The starting design was a 118-residue nanobody (VHH), modelled with all three CDR loops against the mycofactocin biosynthesis chaperone MftB from an Acidimicrobiaceae bacterium. All structures and outcomes here were computed, and none was tested experimentally.

Target sequence: MIDLKLRYRLADGIAIRKESFGAISYNQLTRQLVVITGGDVIPLIQAMGGYESLSEVMDQVLAGHDHMEIISAMNDLESRGVICETTA

Starting nanobody: EVQLVESGGGLVQAGGSLRLSCAASGSTFDLVPSRWYRQAPGKQRELVASILLSGNTYYVDSVKGRFTISRDNAENTLYLQMNSLKPEDTAVYYCWDLRVGPNFRPYWGQGTQVTVSS

The two are predicted to dock like this:
């Protein structure tokens, strides 16, 4: 489960390719492929490494938009190894 | 380097309409969250409207129902349709765009003046 106070990054080996339906995440190390539907999470996961926490990047990327659907998408991506917490 | 250039501002009577445009210059540009902000004299810059990659939109209450944000991917252009303009809409309007490229940072336009006379 993601923690909004923590900093996150793309997991090692992950490459993201944008598609009309969303994106494809491919892990070059594990050979795993994850299909990402719903494109709004994509700018967030690509930008999150530049922020001190998920809450900061979500505020920047989503502004006044609803965050709940994106939080659910982020939890799914973590469970599938696309994103991970940045170690200090 | 990407530059954002706003146009379409001007002087208009209350109740009138304007359409602002924001063109991105430079190489091929991936659309990400894009926004319009405005700043009236002596006030802080405030969010007006935002559009996500999916097309989902957000508006501040003071413009809801009067302003429409839209994007043309083929033209790399962001628009703000402003209807039923009021004197309190008078401000410099700024285009804002978040790039997820090498520098994951927002870009600002230089602004376009909108003046609504009573």

Residues are numbered sequentially along each chain, not by an antibody scheme. The binder's CDR2 lay across two target loops: Leu52 rested against target Asp40, Leu62 and His65, Ser50 and Ser54 hydrogen-bonded to target His65 and Asp40 respectively, and Tyr58 covered target Gly64 and His65. In CDR1, Pro33 met target Pro43, and Arg35 hydrogen-bonded to the backbone of target Gln60 and Val61. CDR3 leaned on the target's helices through Leu98, Val100 and Phe104. Each step modified the parent sequence, meaning the best design up to that point.

Step 1 made the substitutions L53V+T57Q+Y58I, which were predicted to fall far short of the parent sequence. Binder Leu53 had touched target Gly39 and Pro43, Tyr58 had covered target Gly64 and His65, and Thr57 had only grazed that histidine. The variant could not be placed reliably, so its contacts were unknown. Smaller, β-branched side chains at 53 and 58 may have disturbed the fit of CDR2, but no single substitution could be blamed.

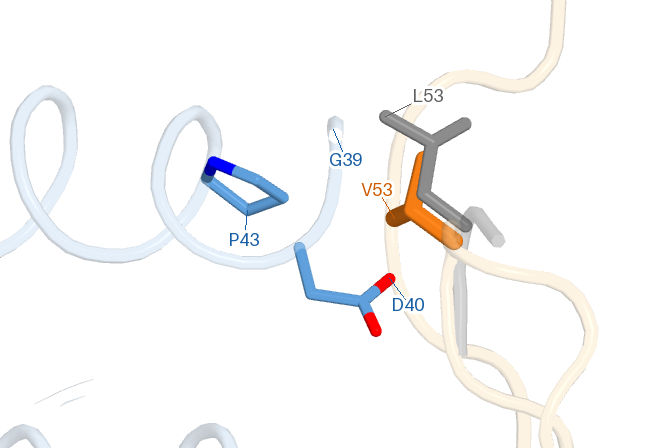
L53V overlaid on the parent pose, with the old side chain gray, the new one orange, and target Gly39, Asp40 and Pro43 blue. In every panel, a dashed line is a polar contact in that particular model; the description keeps to bonds found in a majority of the models.

Step 2 checked P33A+N56T+Y58W in silico, and it looked like an upgrade. Binder Trp58 still covered target Gly64 and His65 and added a hydrogen bond to the Gly64 backbone, a role suited to an indole NH. Binder Ala33 gave up target Pro43, while Thr56, like the asparagine before it, only skimmed target Asp40 and His65. Binder Val32 gained contact with target Val61, and Val100 left target Pro43 and Gln46. This step alone could not apportion the credit, and all three substitutions were carried forward.

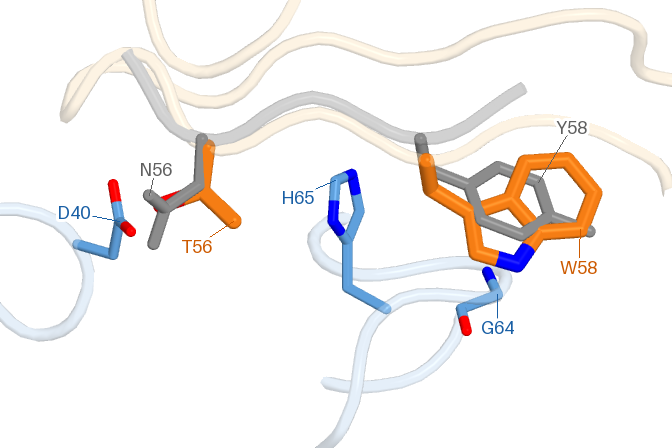
Y58W and N56T beside target Asp40, Gly64 and His65.

Step 3 examined P106D, and predicted binding was essentially unaffected. Pro106 in CDR3 had only brushed target Gln60, and the aspartate found no lasting partner. The position was probably too peripheral for the charge to matter, and proline stayed.

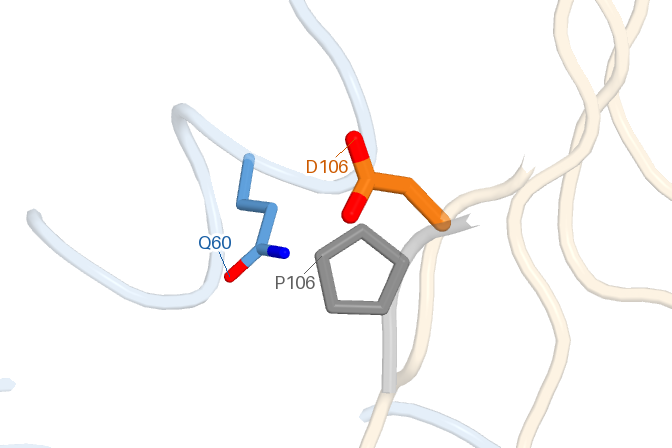
P106D near target Gln60.

After V32L+F104I in step 4, the binder was expected to bind about as before. In CDR1, Leu32 kept target Pro43 but traded Val61 for Gln46. In CDR3, Ile104 held target Ala47 and Tyr51 without the phenylalanine's reach to Gln60. Binder Arg35 shifted one hydrogen bond from the backbone of target Val61 to that of Asp59. Gains and losses may have cancelled, and the pair was not kept.

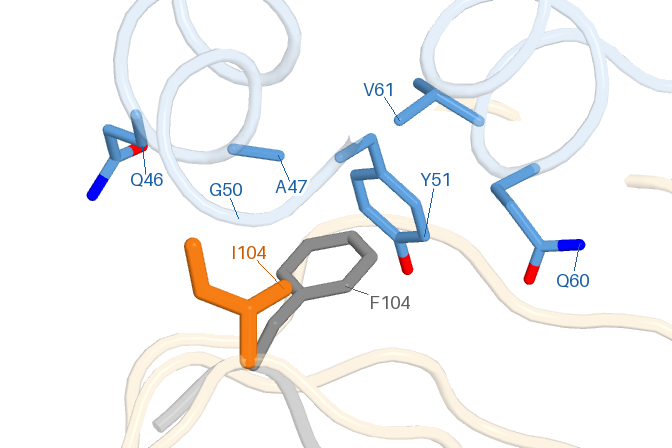
F104I among target Gln46, Ala47, Gly50, Tyr51, Gln60 and Val61.

Predicted affinity following L52Y in step 5 turned out far lower. Binder Leu52 had nestled among target Asp40, Leu62 and His65, whereas the tyrosine variant gave no trustworthy binding arrangement. Because this substitution came alone, the loss belonged to position 52. A space that suited leucine probably could not take a longer, rigid ring with a polar tip.

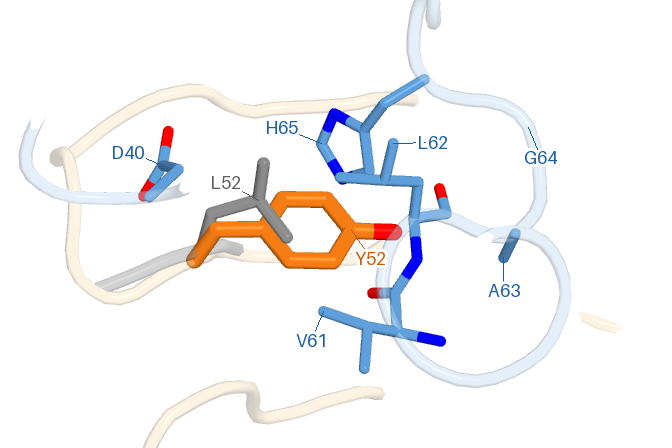
L52Y overlaid on the parent pose, with target Asp40 and Val61 through His65.

Step 6 introduced V32M+L53E+F104L, which underperformed the parent sequence in the model. Binder Met32 added target Ala47 to the valine's contacts, and Leu104 kept target Ala47 and Tyr51 but lost Gln60. Binder Leu53 had touched target Pro43 and bonded through its backbone to Asp40, whereas Glu53 made no stable contact. A carboxylate near target Asp40 was a plausible liability, though it was not tested separately.

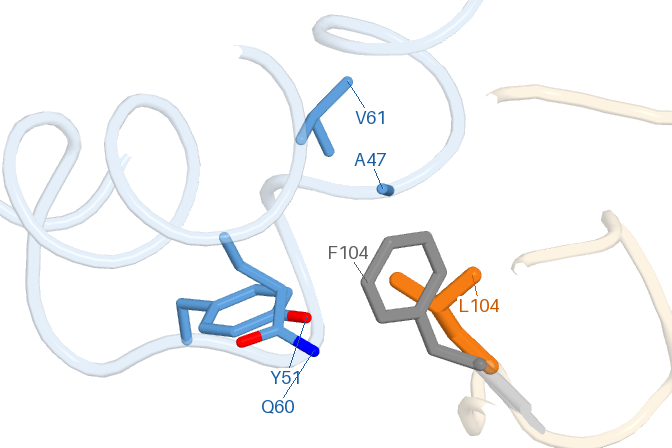
F104L with target Ala47, Tyr51, Gln60 and Val61.

Step 7 checked the reversion W58Y computationally, and it looked like a wash. Binder Tyr58 lost the hydrogen bond to target Gly64 but still lay against Gly64 and His65. Either aromatic ring seemed adequate here, suggesting that the gain in step 2 owed more to P33A, N56T or both. Trp58 remained in the parent sequence.

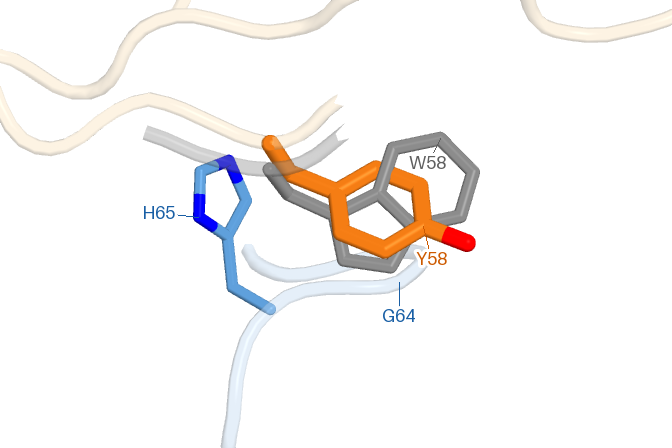
W58Y against target Gly64 and His65.

Step 8 examined L53S+F104I, and modelled binding was enhanced. Binder Ser53 exchanged the leucine's contacts with target Asp40 and Pro43 for a hydrogen bond to Gln46, whose amide is a natural partner for a hydroxyl. Binder Leu31 and Val32 also engaged that glutamine, while Ile104 settled against target Ala47, Gly50 and Tyr51. These gains apparently outweighed the losses, which included a salt bridge from binder Asp30 to target Lys18. F104I had brought no net gain in step 4, which hinted at a role for the serine. Both substitutions entered the parent sequence.

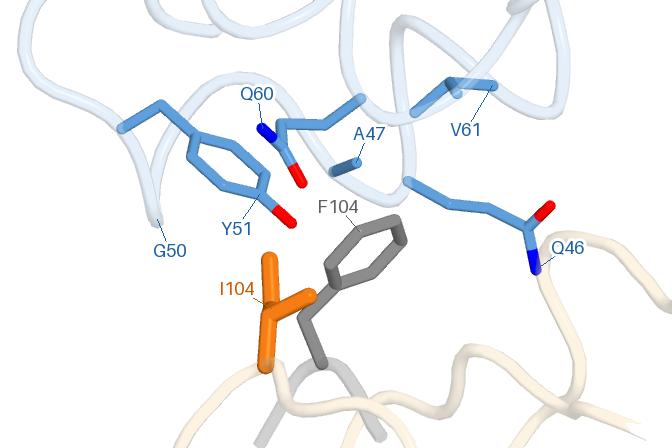
F104I with target Gln46, Ala47, Gly50, Tyr51, Gln60 and Val61.

After S54D+I104M in step 9, the binder was predicted to bind far more loosely. Binder Met104 touched the same target residues as the isoleucine. Binder Ser54 had hydrogen-bonded to target Asp40, and although Asp54 bonded to that residue's backbone, it brought a negative charge next to an acid. Binder Thr56 lost its own bond to target Asp40, and Leu52 slipped off target Leu62. Repulsion was the likelier cause, though the methionine could not be cleared.

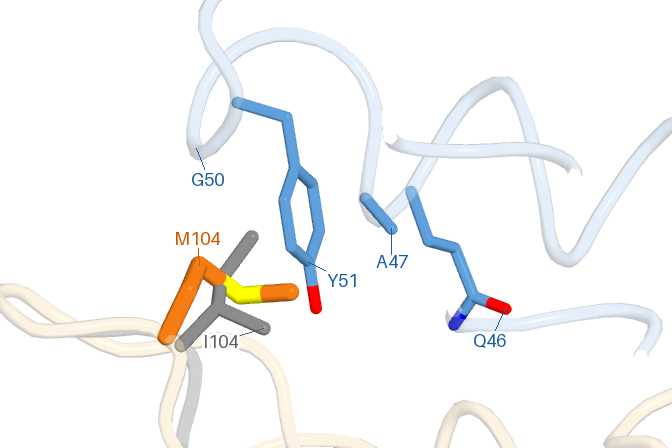
I104M beside target Gln46, Ala47, Gly50 and Tyr51.

Computed affinity following D30S+S53L+W58Y in step 10 came out much lower. Binder Leu53 returned to target Pro43 at the cost of the serine's bond to Gln46, and binder Leu31 and Val32 let go of that glutamine too. Binder Tyr58 lacked the bond to target Gly64, while position 30 only grazed target Gln46 either way. Since W58Y had been neutral earlier, suspicion fell mainly on S53L, with D30S possibly contributing.

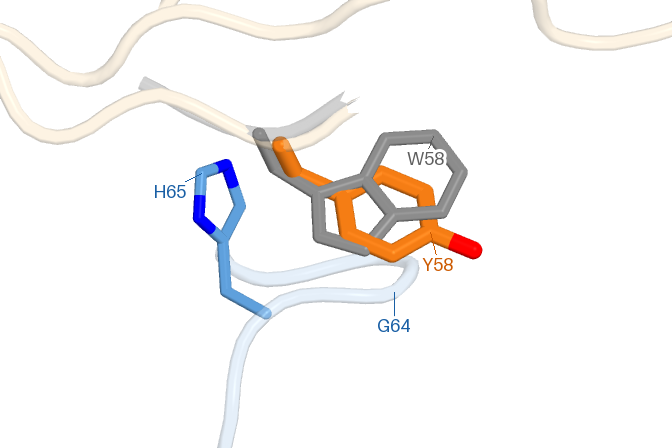
W58Y next to target Gly64 and His65.

Step 11 brought in V32W+S54R, whose predicted standing was far below that of the parent sequence. Binder Val32 had fitted among target Pro43, Gln46 and Val61, and Ser54 had sat against target Gly39 and Asp40. No dependable pose emerged, so there were no new contacts to read. Either bulky replacement might have crowded its site, even though arginine's charge would seem to complement target Asp40.

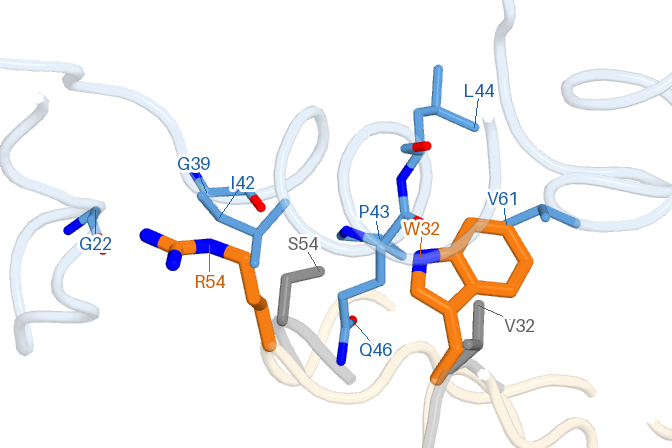
V32W and S54R overlaid on the parent pose, with target residues including Gly39, Pro43, Gln46 and Val61.

Step 12 checked D30S+I51V+V100W in silico, and it looked like a downgrade. Binder Val100 had touched target Gln46, and Trp100 spread further, over Ala47, Gly49 and Gly50. Binder positions 30 and 51 stayed marginal to the interface. The contacts did not explain the decline, but covering more of the target evidently did not guarantee a better prediction.

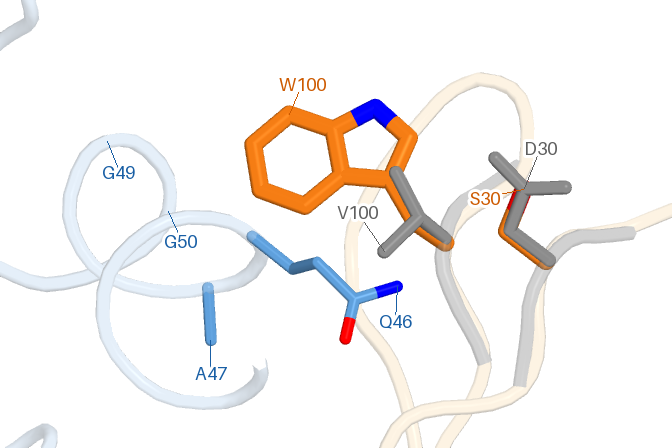
V100W and D30S with target Gln46, Ala47, Gly49 and Gly50.

Step 13 examined R35V, and predicted binding was diminished. Binder Arg35 had hydrogen-bonded to the backbone of target Gln60 and Val61, at the end of a helix, where carbonyls are often free to accept such bonds. Valine, short and without a side-chain donor, made no persistent contact. A new contact between binder Leu47 and target Ala63 apparently did not compensate, and arginine was retained.

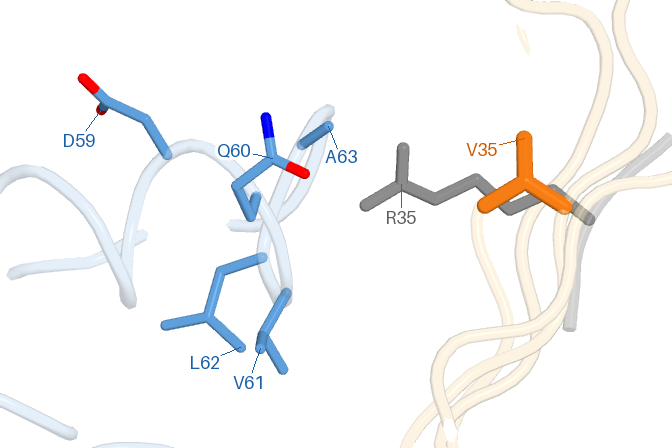
R35V facing target Asp59 through Ala63.

After V32L in step 14, the binder was expected to bind more tightly. Binder Leu32 kept target Pro43 and Gln46 and reached Ala47 in place of Val61, so the longer side chain probably fitted this helix face better. Binder Asp30 regained its salt bridge to target Lys18 and hydrogen-bonded to Gln46, while binder Leu31 and Ser53 lost their bonds to that glutamine. The substitution was kept. This design differed from the neutral variant of step 4 only by L53S, which supported a benefit from the serine even without its hydrogen bond.

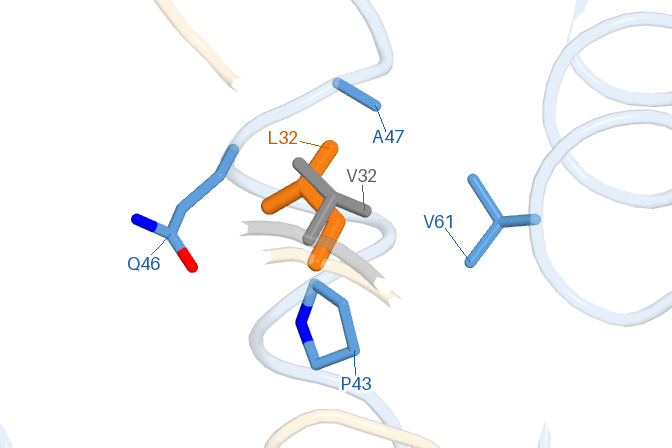
V32L among target Pro43, Gln46, Ala47 and Val61.

Modelled affinity following L32I+T56E in step 15 turned out far lower. Binder Ile32 kept the leucine's contacts and added target Val61. Binder Thr56 had hydrogen-bonded to target Asp40, whereas Glu56 put a like charge close to it, and binder Asp30 lost its links to target Lys18 and Gln46. Repulsion would fit steps 6 and 9, although the isoleucine's share was unresolved.

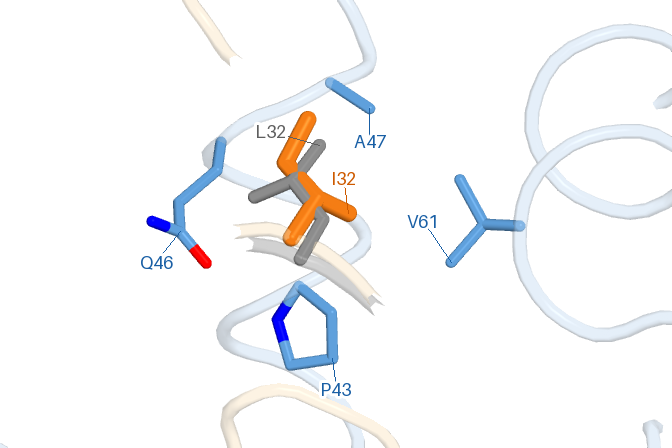
L32I with target Pro43, Gln46, Ala47 and Val61.

Step 16 made the substitution S54V, which was predicted to underperform the parent sequence. Binder Val54 still rested on target Gly39 and Asp40 but could not make the serine's hydrogen bond, and binder Asp30 lost its bond to target Gln46. Contact alone seemed a poor replacement for a small hydroxyl beside the acid, so serine stayed.

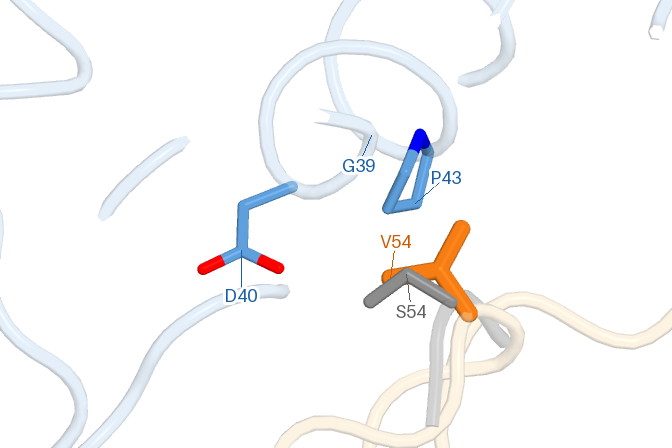
S54V beside target Gly39, Asp40 and Pro43.

The best design overall came from step 14 and carried V32L+P33A+L53S+N56T+Y58W+F104I. It was predicted to be far better than the start, with a confidently modelled interface.

Final nanobody: EVQLVESGGGLVQAGGSLRLSCAASGSTFDLLASRWYRQAPGKQRELVASILSSGTTWYVDSVKGRFTISRDNAENTLYLQMNSLKPEDTAVYYCWDLRVGPNIRPYWGQGTQVTVSS

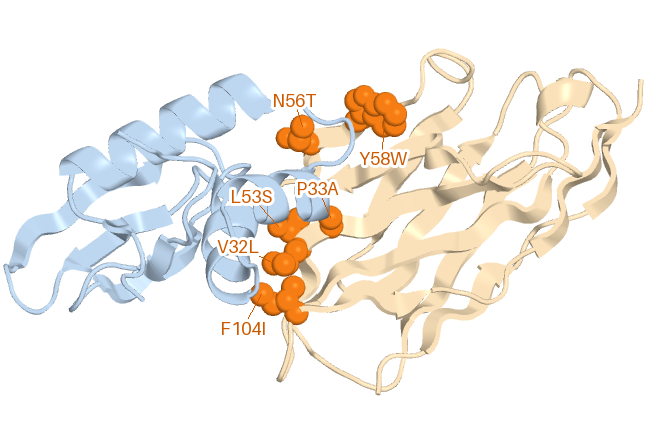
The whole final complex, with the target pale blue, the binder pale orange and the side chains that differ from the start as orange spheres.

Overall, the predictions favored a binder that met the target's helix face at Pro43, Gln46 and Ala47, and nearby Tyr51, with medium-sized aliphatic side chains, namely Leu32 and Ile104. In CDR2 they favored small hydroxyl residues at 53, 54 and 56, the latter two bonding to target Asp40, along with leucine at 52 and an aromatic ring at 58 over target Gly64 and His65. Binder Arg35 supplied a long donor for the target backbone at Gln60 and Val61. Binder Asp30, Ser50 and Leu98 completed the interface at target Lys18, His65 and Val61, though none was varied alone.

The clearest things to avoid were tyrosine at binder position 52 and valine at 35 or 54. Acidic residues at 53, 54 or 56, near target Asp40, were also disfavored, as were tryptophan at 32 or 100 and arginine at 54, but that evidence came only from combined substitutions.